# Side-chain swaps in a minibinder against the nas-36 CUB domain

Our target was the CUB domain of the zinc metalloproteinase nas-36 from Haemonchus contortus.

Target sequence: CGGKIVVKEEWQSIESPGFPDPGYDPDQKCNWVFEVAGKRIEFEFIEEFSFLCTSTCVDYVEMKISADLRPTGFRWCCFNIPKGSFVSELNIAVIIFRSQLTNDVGFKLQARAT

Starting minibinder, 82 residues: SNRIEQLAREIEEIARRALSPDKARGIVVVADVIAQAQRSPYFPDYIKQLRRVVRRLLPEGSSAYQRIMALVDEIVRAWEGQ

Backbone model:
């Protein structure tokens, strides 16, 4: 899972391992690098979303869309699909999936150049 | 309530006996959340999550699966009865 993705103008999607059934297993990690020349990248979460719900997300999806990719990006867990559109500041973005403790549905995310 | 906490601990004990420590942890962590979050609007979602995890980790025909699922049913009944 993971890898480099050259972003297109048409919507294309990624998903966590086993999404949505049987879902992800513990101790998985996927890193996606999205790139596009001269444009920005628009993301939307779609379909289903469910992760182990703890006060500090242990199983999560992280989105790095700032110009500086070094800091921790937005992280989500729990049961509510993040709403709306997320647009990268530059032409590169990183999506990280990490599972540590349990099994759940995970996520599906679509992306396009904008 | 103490009843839901007790039932969650029974689930954890069964999981620890039936599974390797790494796998049992997956059930234990969700059962702990259920015990601590009885008043959460997400309680039904936590129950759904626990059933999914148990189904993933234990064979449907196994004694551990059947015992844990019965205890989950008791937790739901206790929660609905308030």
């Amino acid at each position: 899972c993971g890898g480099k993705i050259v972003v297109k103008e048409e919507w294309q999607s990624i998903e966590s391992p086993g999404f949505p059934d049987p879902g992800y297993d513990p101790d998985q990690k996927c890193n996606w690098v999205f790139e596009v020349a001269g444009k920005r990248i628009e993301f939307e979460f779609i379909e289903e979303f469910s992760f182990l719900c703890t006060s500090t997300c242990v199983d999560y999806v992280e989105m790095k869309i700032s110009a500086d990719l070094r800091p921790t990006g937005f992280r989500w867990c729990c049961f509510n699909i993040p709403k709306g559109s997320f647009v990268s500041e530059l032409n590169i973005a990183v999506i990280i999936f990490r599972s540590q403790l349990t099994n759940d549905v995970g996520f599906k995310l679509q992306a396009r150049a904008t | 309530s103490n009843r839901i906490e007790q039932l969650a601990r029974e689930i954890e004990e069964i999981a620890r006996r039936a599974l390797s420590p790494d796998k049992a942890r997956g059930i234990v962590v969700v059962a702990d959340v259920i015990a601590q979050a009885q008043r959460s609007p997400y309680f039904p979602d936590y129950i759904k999550q626990l059933r999914r995890v148990v189904r993933r980790l234990l064979p449907e025909g196994s004694s551990a699966y059947q015992r844990i699922m019965a205890l989950v049913d008791e937790i739901v009944r206790a929660w609905e009865g308030q």

Every complex here was modeled, and every binding outcome was predicted rather than measured.

## D45V and Q49W

We begin on the binder's helix 3, with D45V and Q49W. Both original residues touched the target's Phe79, and Gln49 also met target Leu52 and hydrogen-bonded to Asp104. After these swaps, predicted binding deteriorated sharply.

The mutant could not be placed reliably on the target. Bulky tryptophan may have disrupted glutamine's polar contact, but we cannot separate the swaps. Neither was kept.

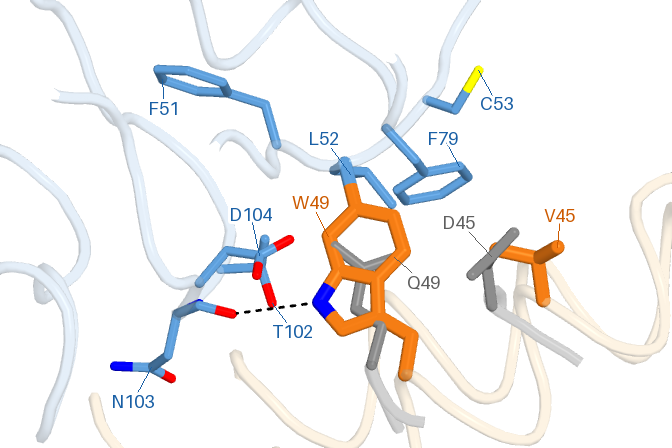
Q49W and D45V near target Leu52, Phe79 and Asp104, with old side chains gray, new ones orange and target residues blue. Dashes in these pictures mark polar contacts in a single prediction; the text goes by what most predictions agree on, which may be fewer bonds.

## Y42F and R56Q

Binder Tyr42 lay against target Phe79 and hydrogen-bonded to Asn80, while binder Arg56 touched target Pro22 and Asn103 and formed a salt bridge with Asp25. There was reason to expect that Y42F with R56Q made binding weaker.

Again, no dependable structure emerged. Losing either the hydroxyl or the positive charge could have mattered, and the parent sequence, our best so far, stayed unchanged.

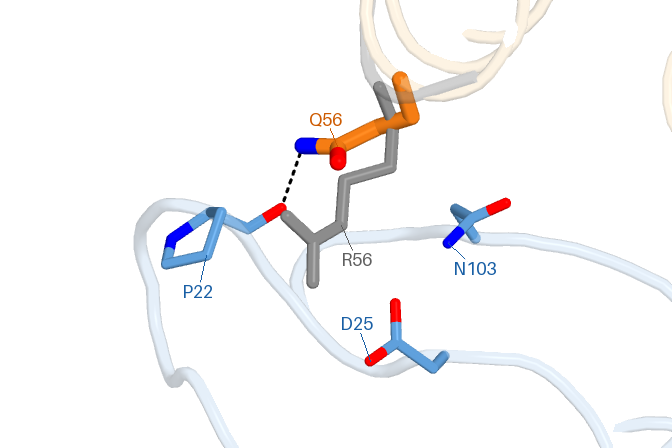
R56Q beside target Pro22, Asp25 and Asn103.

## G26M, D45H and R56K

This mutant combined G26M, on helix 2, with D45H and R56K. Gly26 made a backbone hydrogen bond to target Thr102, Asp45 touched target Phe79, and Arg56 paired with target Asp25. For predicted binding, the combination was highly beneficial, and it became the parent sequence.

Met26 kept the backbone bond and added packing against target Pro26, Thr102 and Asn103. His45 still met Phe79, Lys56 still paired with Asp25, and binder Arg52 gained bonds to target Asp21 and the Pro20 backbone, although some packing elsewhere disappeared. Methionine plausibly filled space that glycine left empty, but the gain belonged to the swaps together.

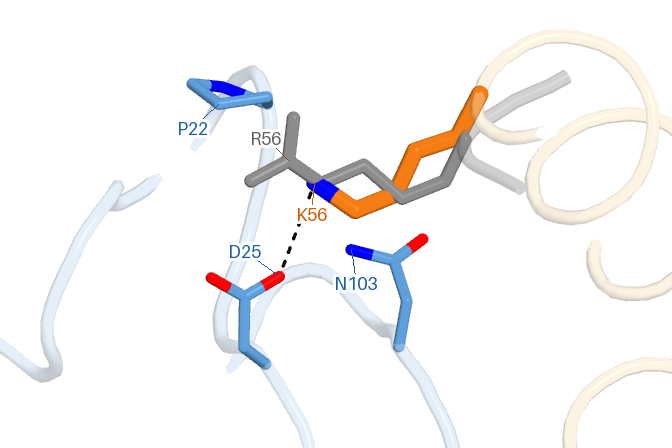
R56K beside target Pro22, Asp25 and Asn103.

## M26F

Next, M26F put an aromatic ring where methionine lay against target Pro26, Thr102 and Asn103. The mutant's predicted grip loosened greatly.

It had no trustworthy bound arrangement. Perhaps a rigid ring could not follow a surface that flexible methionine could. Met26 stayed.

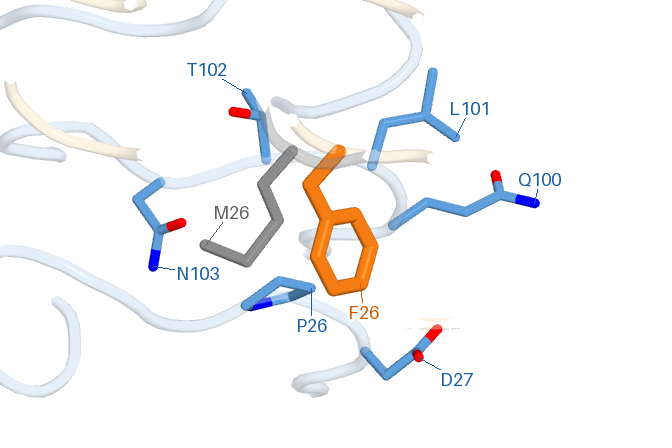
M26F among target Pro26, Thr102 and Asn103.

## H45M

The binder's His45 rested on target Phe79. Introduced into the parent sequence, H45M did not appreciably alter computed binding.

Methionine touched the same ring, and binder Tyr42 picked up target Cys78. A more hydrophobic side chain apparently offered little here, and it was not kept.

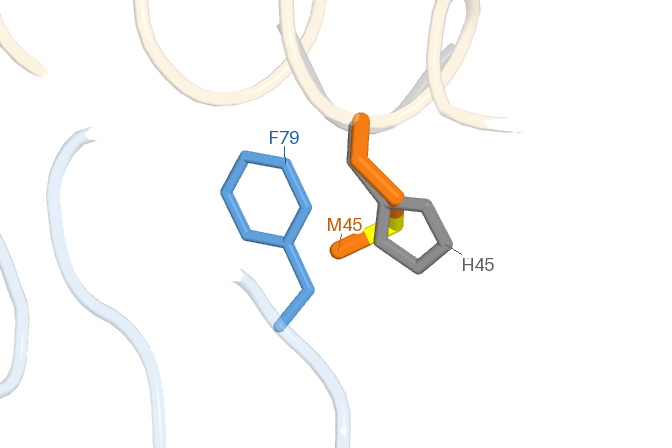
H45M next to target Phe79.

## H45D

H45D returned that same histidine, beside target Phe79, to the original aspartate. The modeled complex suggested tighter binding than with the parent sequence, so Asp45 was carried forward.

Aspartate still touched Phe79, while binder Tyr42 reached target Cys78 and binder Gln49 bonded to the backbone of target Asn103. The benefit may have come through these neighbors, although the Cys78 contact had not sufficed in H45M. This also suggested that the earlier triple swap owed its gain to G26M, R56K or both.

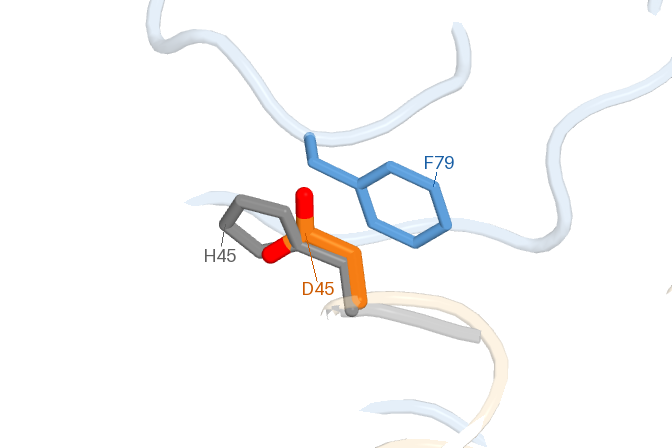
H45D next to target Phe79.

## M26I and R52Y

Now consider M26I with R52Y. Met26 sat against target Pro26, Thr102 and Asn103. Arg52 hydrogen-bonded to target Asn103 and the backbones of Pro20 and Pro22, paired with Asp21 and touched Val105. Predicted binding deteriorated severely after these swaps.

The mutant's placement was too uncertain to read contacts. Tyrosine probably could not reproduce arginine's polar network, and branched isoleucine may also have fitted poorly. Both were dropped.

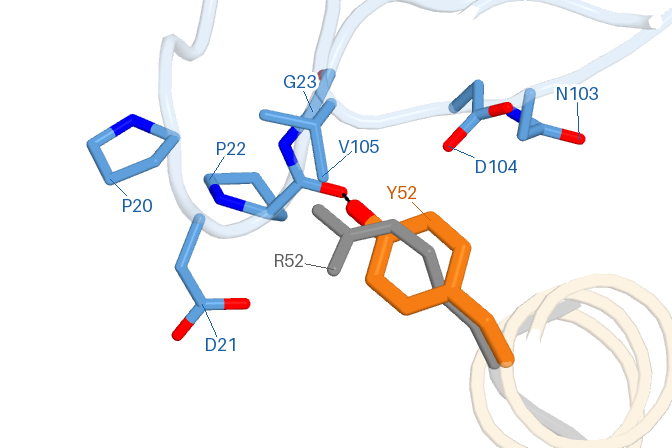
R52Y among target Pro20, Asp21, Pro22 and Asn103.

## V53T

V53T exchanged a methyl for a hydroxyl where the binder's valine leaned on target Asn103. There was reason to expect weaker binding.

Threonine only grazed target Thr102 and Asn103. A new bond from binder Tyr46 to the backbone of target Cys53 apparently did not make up for the lost nonpolar packing, and Val53 remained.

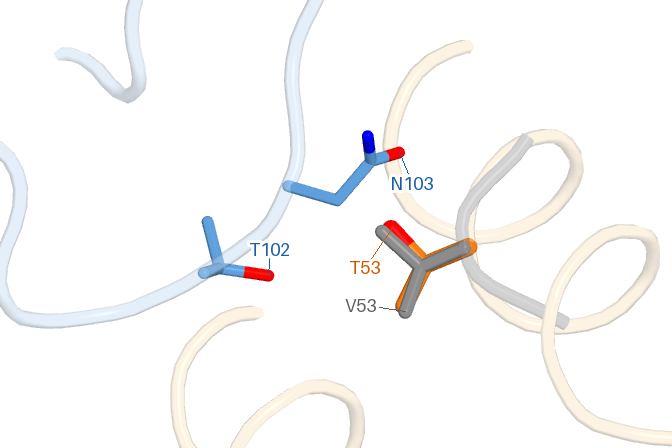
V53T beside target Thr102 and Asn103.

## Y42R

By now, binder Tyr42 covered target Cys53, Cys78 and Phe79 and hydrogen-bonded to Asn80. For modeled binding, Y42R was strongly detrimental.

Arginine retained only Phe79, and binder Gln49 lost its bond to the target's Asn103 backbone. A flexible, positive side chain seemed a poor match for this patch, so tyrosine stayed.

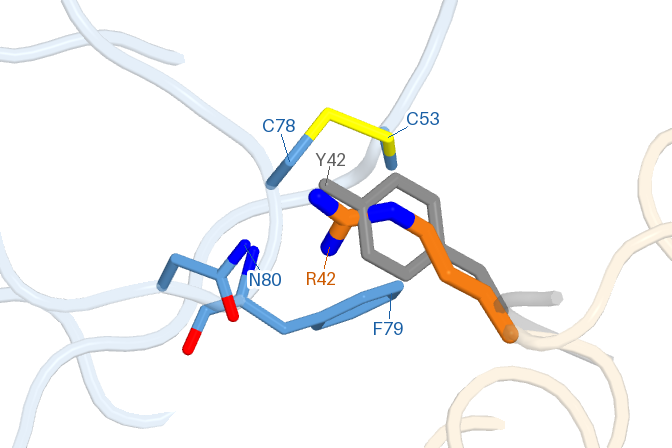
Y42R with target Cys53, Cys78, Phe79 and Asn80.

## A35L and Y46H

This mutant paired A35L, at a helix 2 position with no consistent target contact, with Y46H, where tyrosine touched target Cys53 and Phe79. Its predicted grip tightened, and both swaps entered the parent sequence.

His46 touched the same residues, and Leu35 made no lasting contact either, so the contacts did not explain the gain. Leucine might have supported the binder's fold, or the smaller ring might have fitted better.

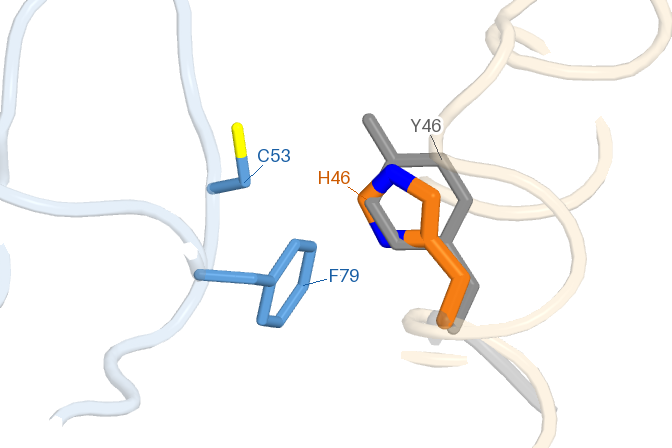
Y46H against target Cys53 and Phe79.

## D45F, H46L and R52K

Here D45F and H46L changed two residues on target Phe79, with His46 also touching target Cys53, while R52K changed the partner of target Asp21. Placed in the parent sequence, these swaps greatly impaired predicted binding.

Phe45 and Leu46 both met Phe79, but leucine missed Cys53. Lys52 kept the salt bridge and the bond to target Pro22, yet lost those to Pro20 and Asn103. Charge alone may not have replaced arginine's branched set of hydrogen-bond donors, though no swap was isolated. None was kept.

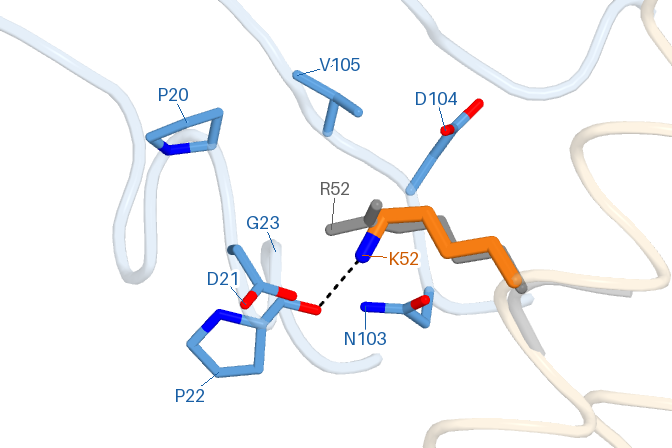
R52K among target Pro20, Asp21, Pro22 and Asn103.

## Y42E

Y42E put an acid in place of the ring that spanned target Cys53, Cys78 and Phe79 and bonded to Asn80. The modeled complex suggested essentially unchanged binding, and the parent sequence stood.

Glutamate lost the cysteines, as arginine had, but kept both Phe79 and the Asn80 bond. Reaching Asn80, or avoiding positive charge, may therefore have mattered more than having a ring.

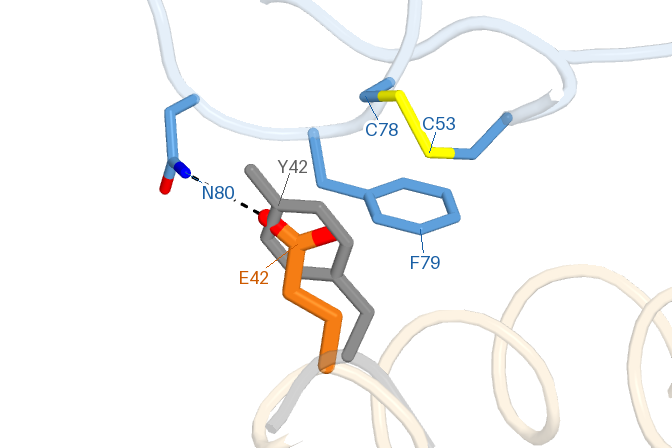
Y42E with target Cys53, Cys78, Phe79 and Asn80.

## R52W

R52W changed only the arginine that bonded to target Pro20, Asp21, Pro22 and Asn103. Computed binding deteriorated steeply.

Tryptophan lay against target Asp21, Pro22 and Val105 but made none of those bonds. This was our cleanest indication that bulk could not substitute for the polar network, and Arg52 stayed.

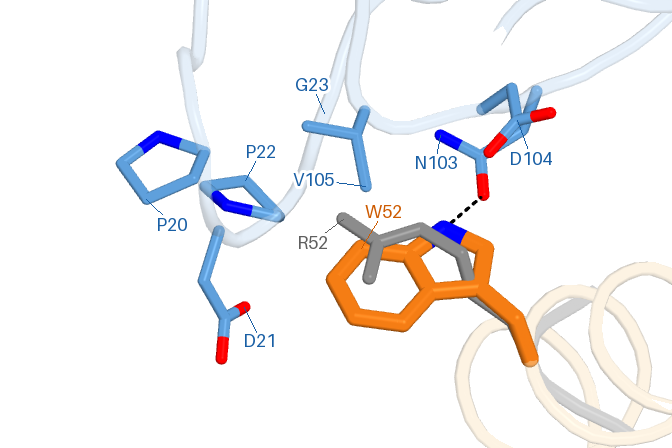
R52W among target Pro20, Asp21, Pro22 and Val105.

## D45R

What about reversing a charge? D45R did so at the binder's aspartate beside target Phe79. There was reason to expect neither stronger nor weaker binding.

Arginine kept that contact and added a hydrogen bond to the Phe79 backbone. Negative charge was apparently not required here, but the swap was not adopted.

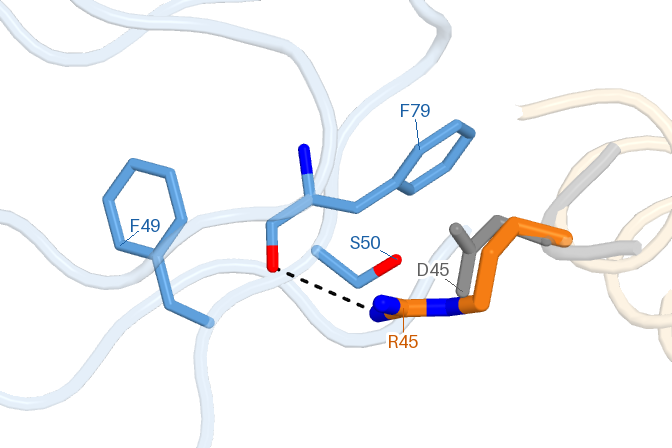
D45R near target Phe49, Ser50 and Phe79.

## Y42W

Y42W enlarged the binder's ring on target Cys53, Cys78 and Phe79 and removed the hydroxyl near Asn80. For predicted binding, it was neutral.

Tryptophan touched all of these residues, though without hydrogen-bonding to Asn80. Broader packing may have compensated, consistent with some contact to Asn80 being useful. The parent sequence kept tyrosine.

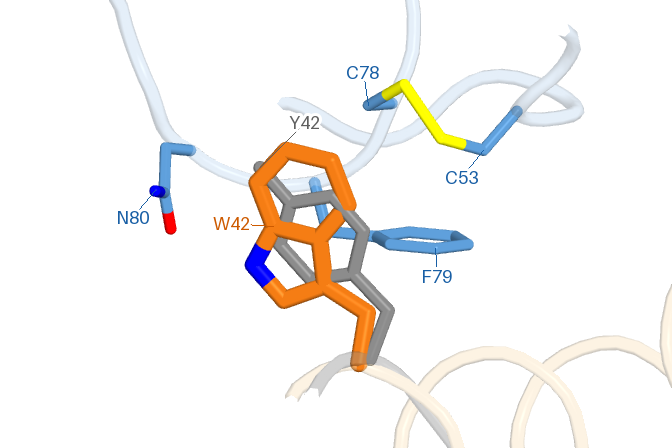
Y42W with target Cys53, Cys78, Phe79 and Asn80.

## V33I and D45E

V33I and D45E each added a carbon. Binder Val33 only brushed target Leu52, Cys53 and Thr54, while Asp45 touched target Phe79. The mutant's modeled grip neither tightened nor loosened appreciably.

Ile33 settled against Leu52 and Glu45 kept Phe79, but binder His46 lost target Cys53. Small gains and losses may have canceled, and neither swap went forward.

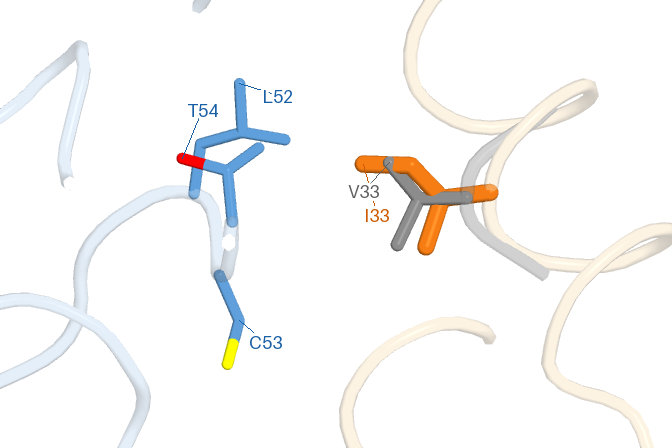
V33I near target Leu52, Cys53 and Thr54.

## V30K, H46A and R52A

V30K added a charge where valine touched target Thr102. Alongside it, H46A removed the ring on target Cys53 and Phe79, and R52A trimmed away the partner of target Asp21. In the parent sequence, these swaps impaired predicted binding and were set aside.

Lys30 kept Thr102, bonded to the target's Asn103 backbone and paired with Asp104. However, Ala46 scarcely reached Phe79, Ala52 had no stable contact, and binder Gln49 lost its bonds to Asn103 and Asp104. Lysine may have competed with glutamine while partly offsetting the alanines, but we cannot apportion the effects.

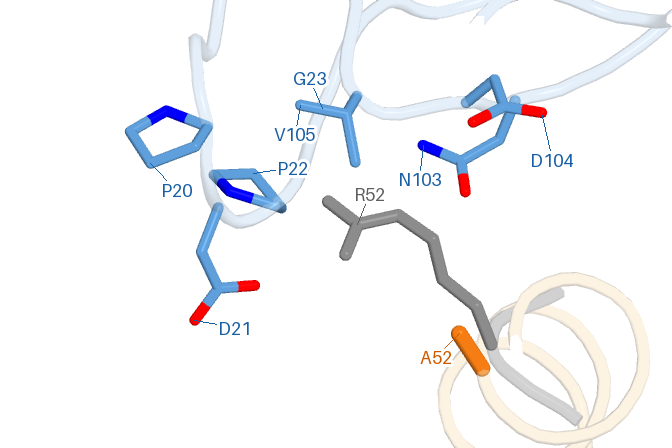
R52A among target Pro20, Asp21, Pro22 and Asn103.

## R25A and Q49R

Binder Arg25 hardly reached target Asp27, whereas binder Gln49 touched target Leu52 and bonded to Asp104 and the Asn103 backbone. The modeled complex suggested that R25A with Q49R loosened binding greatly, so neither was retained.

Ala25 made no regular contact. Arg49 paired with Asp104 and reached target Ser50 and Phe79, but gave up Leu52 and Asn103, and other binder residues lost packing. Given Arg25's marginal contact, an oversized residue at position 49 seemed the likelier, though unproven, cause.

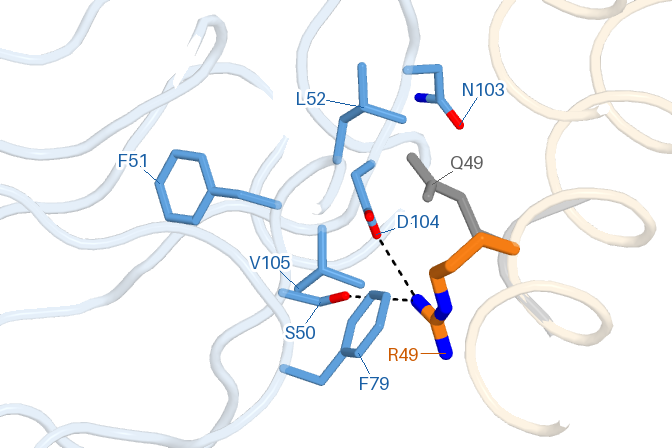
Q49R among target Ser50, Leu52, Phe79, Asn103 and Asp104.

## V30S and R52F

V30S changed the valine against target Thr102, and R52F replaced the arginine bonded to target Pro20, Asp21, Pro22 and Asn103. Predicted binding deteriorated markedly, and the mutant was set aside.

Ser30 hydrogen-bonded to Thr102. Phe52 spread over target Pro22, Gly23 and Asn103 through Val105 without polar bonds, while binder Tyr42 lost the target's cysteines. As with tryptophan, packing seemed unable to replace arginine's bonds, although serine may have contributed.

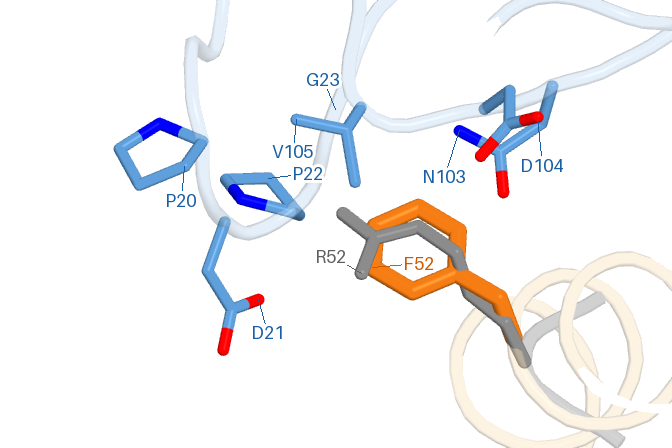
R52F among target Pro22, Gly23, Asn103, Asp104 and Val105.

## The design with G26M, A35L, Y46H and R56K

The best design overall carried G26M, A35L, Y46H and R56K. It had a confidently modeled interface and was predicted to bind far better than the start.

Its sequence: SNRIEQLAREIEEIARRALSPDKARMIVVVADVILQAQRSPYFPDHIKQLRRVVRKLLPEGSSAYQRIMALVDEIVRAWEGQ

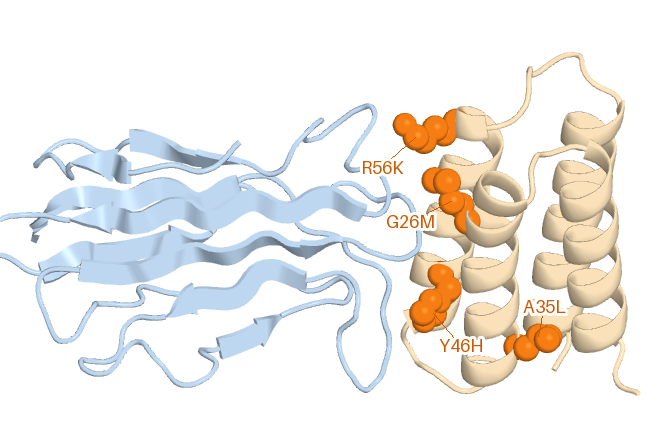
The whole final complex, with the target pale blue, the binder pale orange and side chains that differ from the start as orange spheres.

So what did this target want? The predictions favored a polar core on the binder's helix 3: arginine at 52 for target Asp21 and the nearby backbone, glutamine at 49 for target Asn103 and Asp104, and a positive residue at 56 for target Asp25. Beside these, they favored nonpolar valine at 53 and flexible methionine at 26, with binder Val29 and Val30 adding packing on target Leu52, Leu101 and Thr102.

Around target Phe79, they favored histidine at binder position 46, accompanied by leucine at 35, and a residue at 42 that reached target Asn80, whether tyrosine, tryptophan or glutamate. Position 45 accepted either charge, although aspartate outperformed histidine.

The clearest things to avoid in the binder were phenylalanine at 26, arginine at 42, tryptophan at 52 and threonine at 53. Every mutant that replaced Gln49 or Arg52 was predicted to bind less well, even when it made new contacts.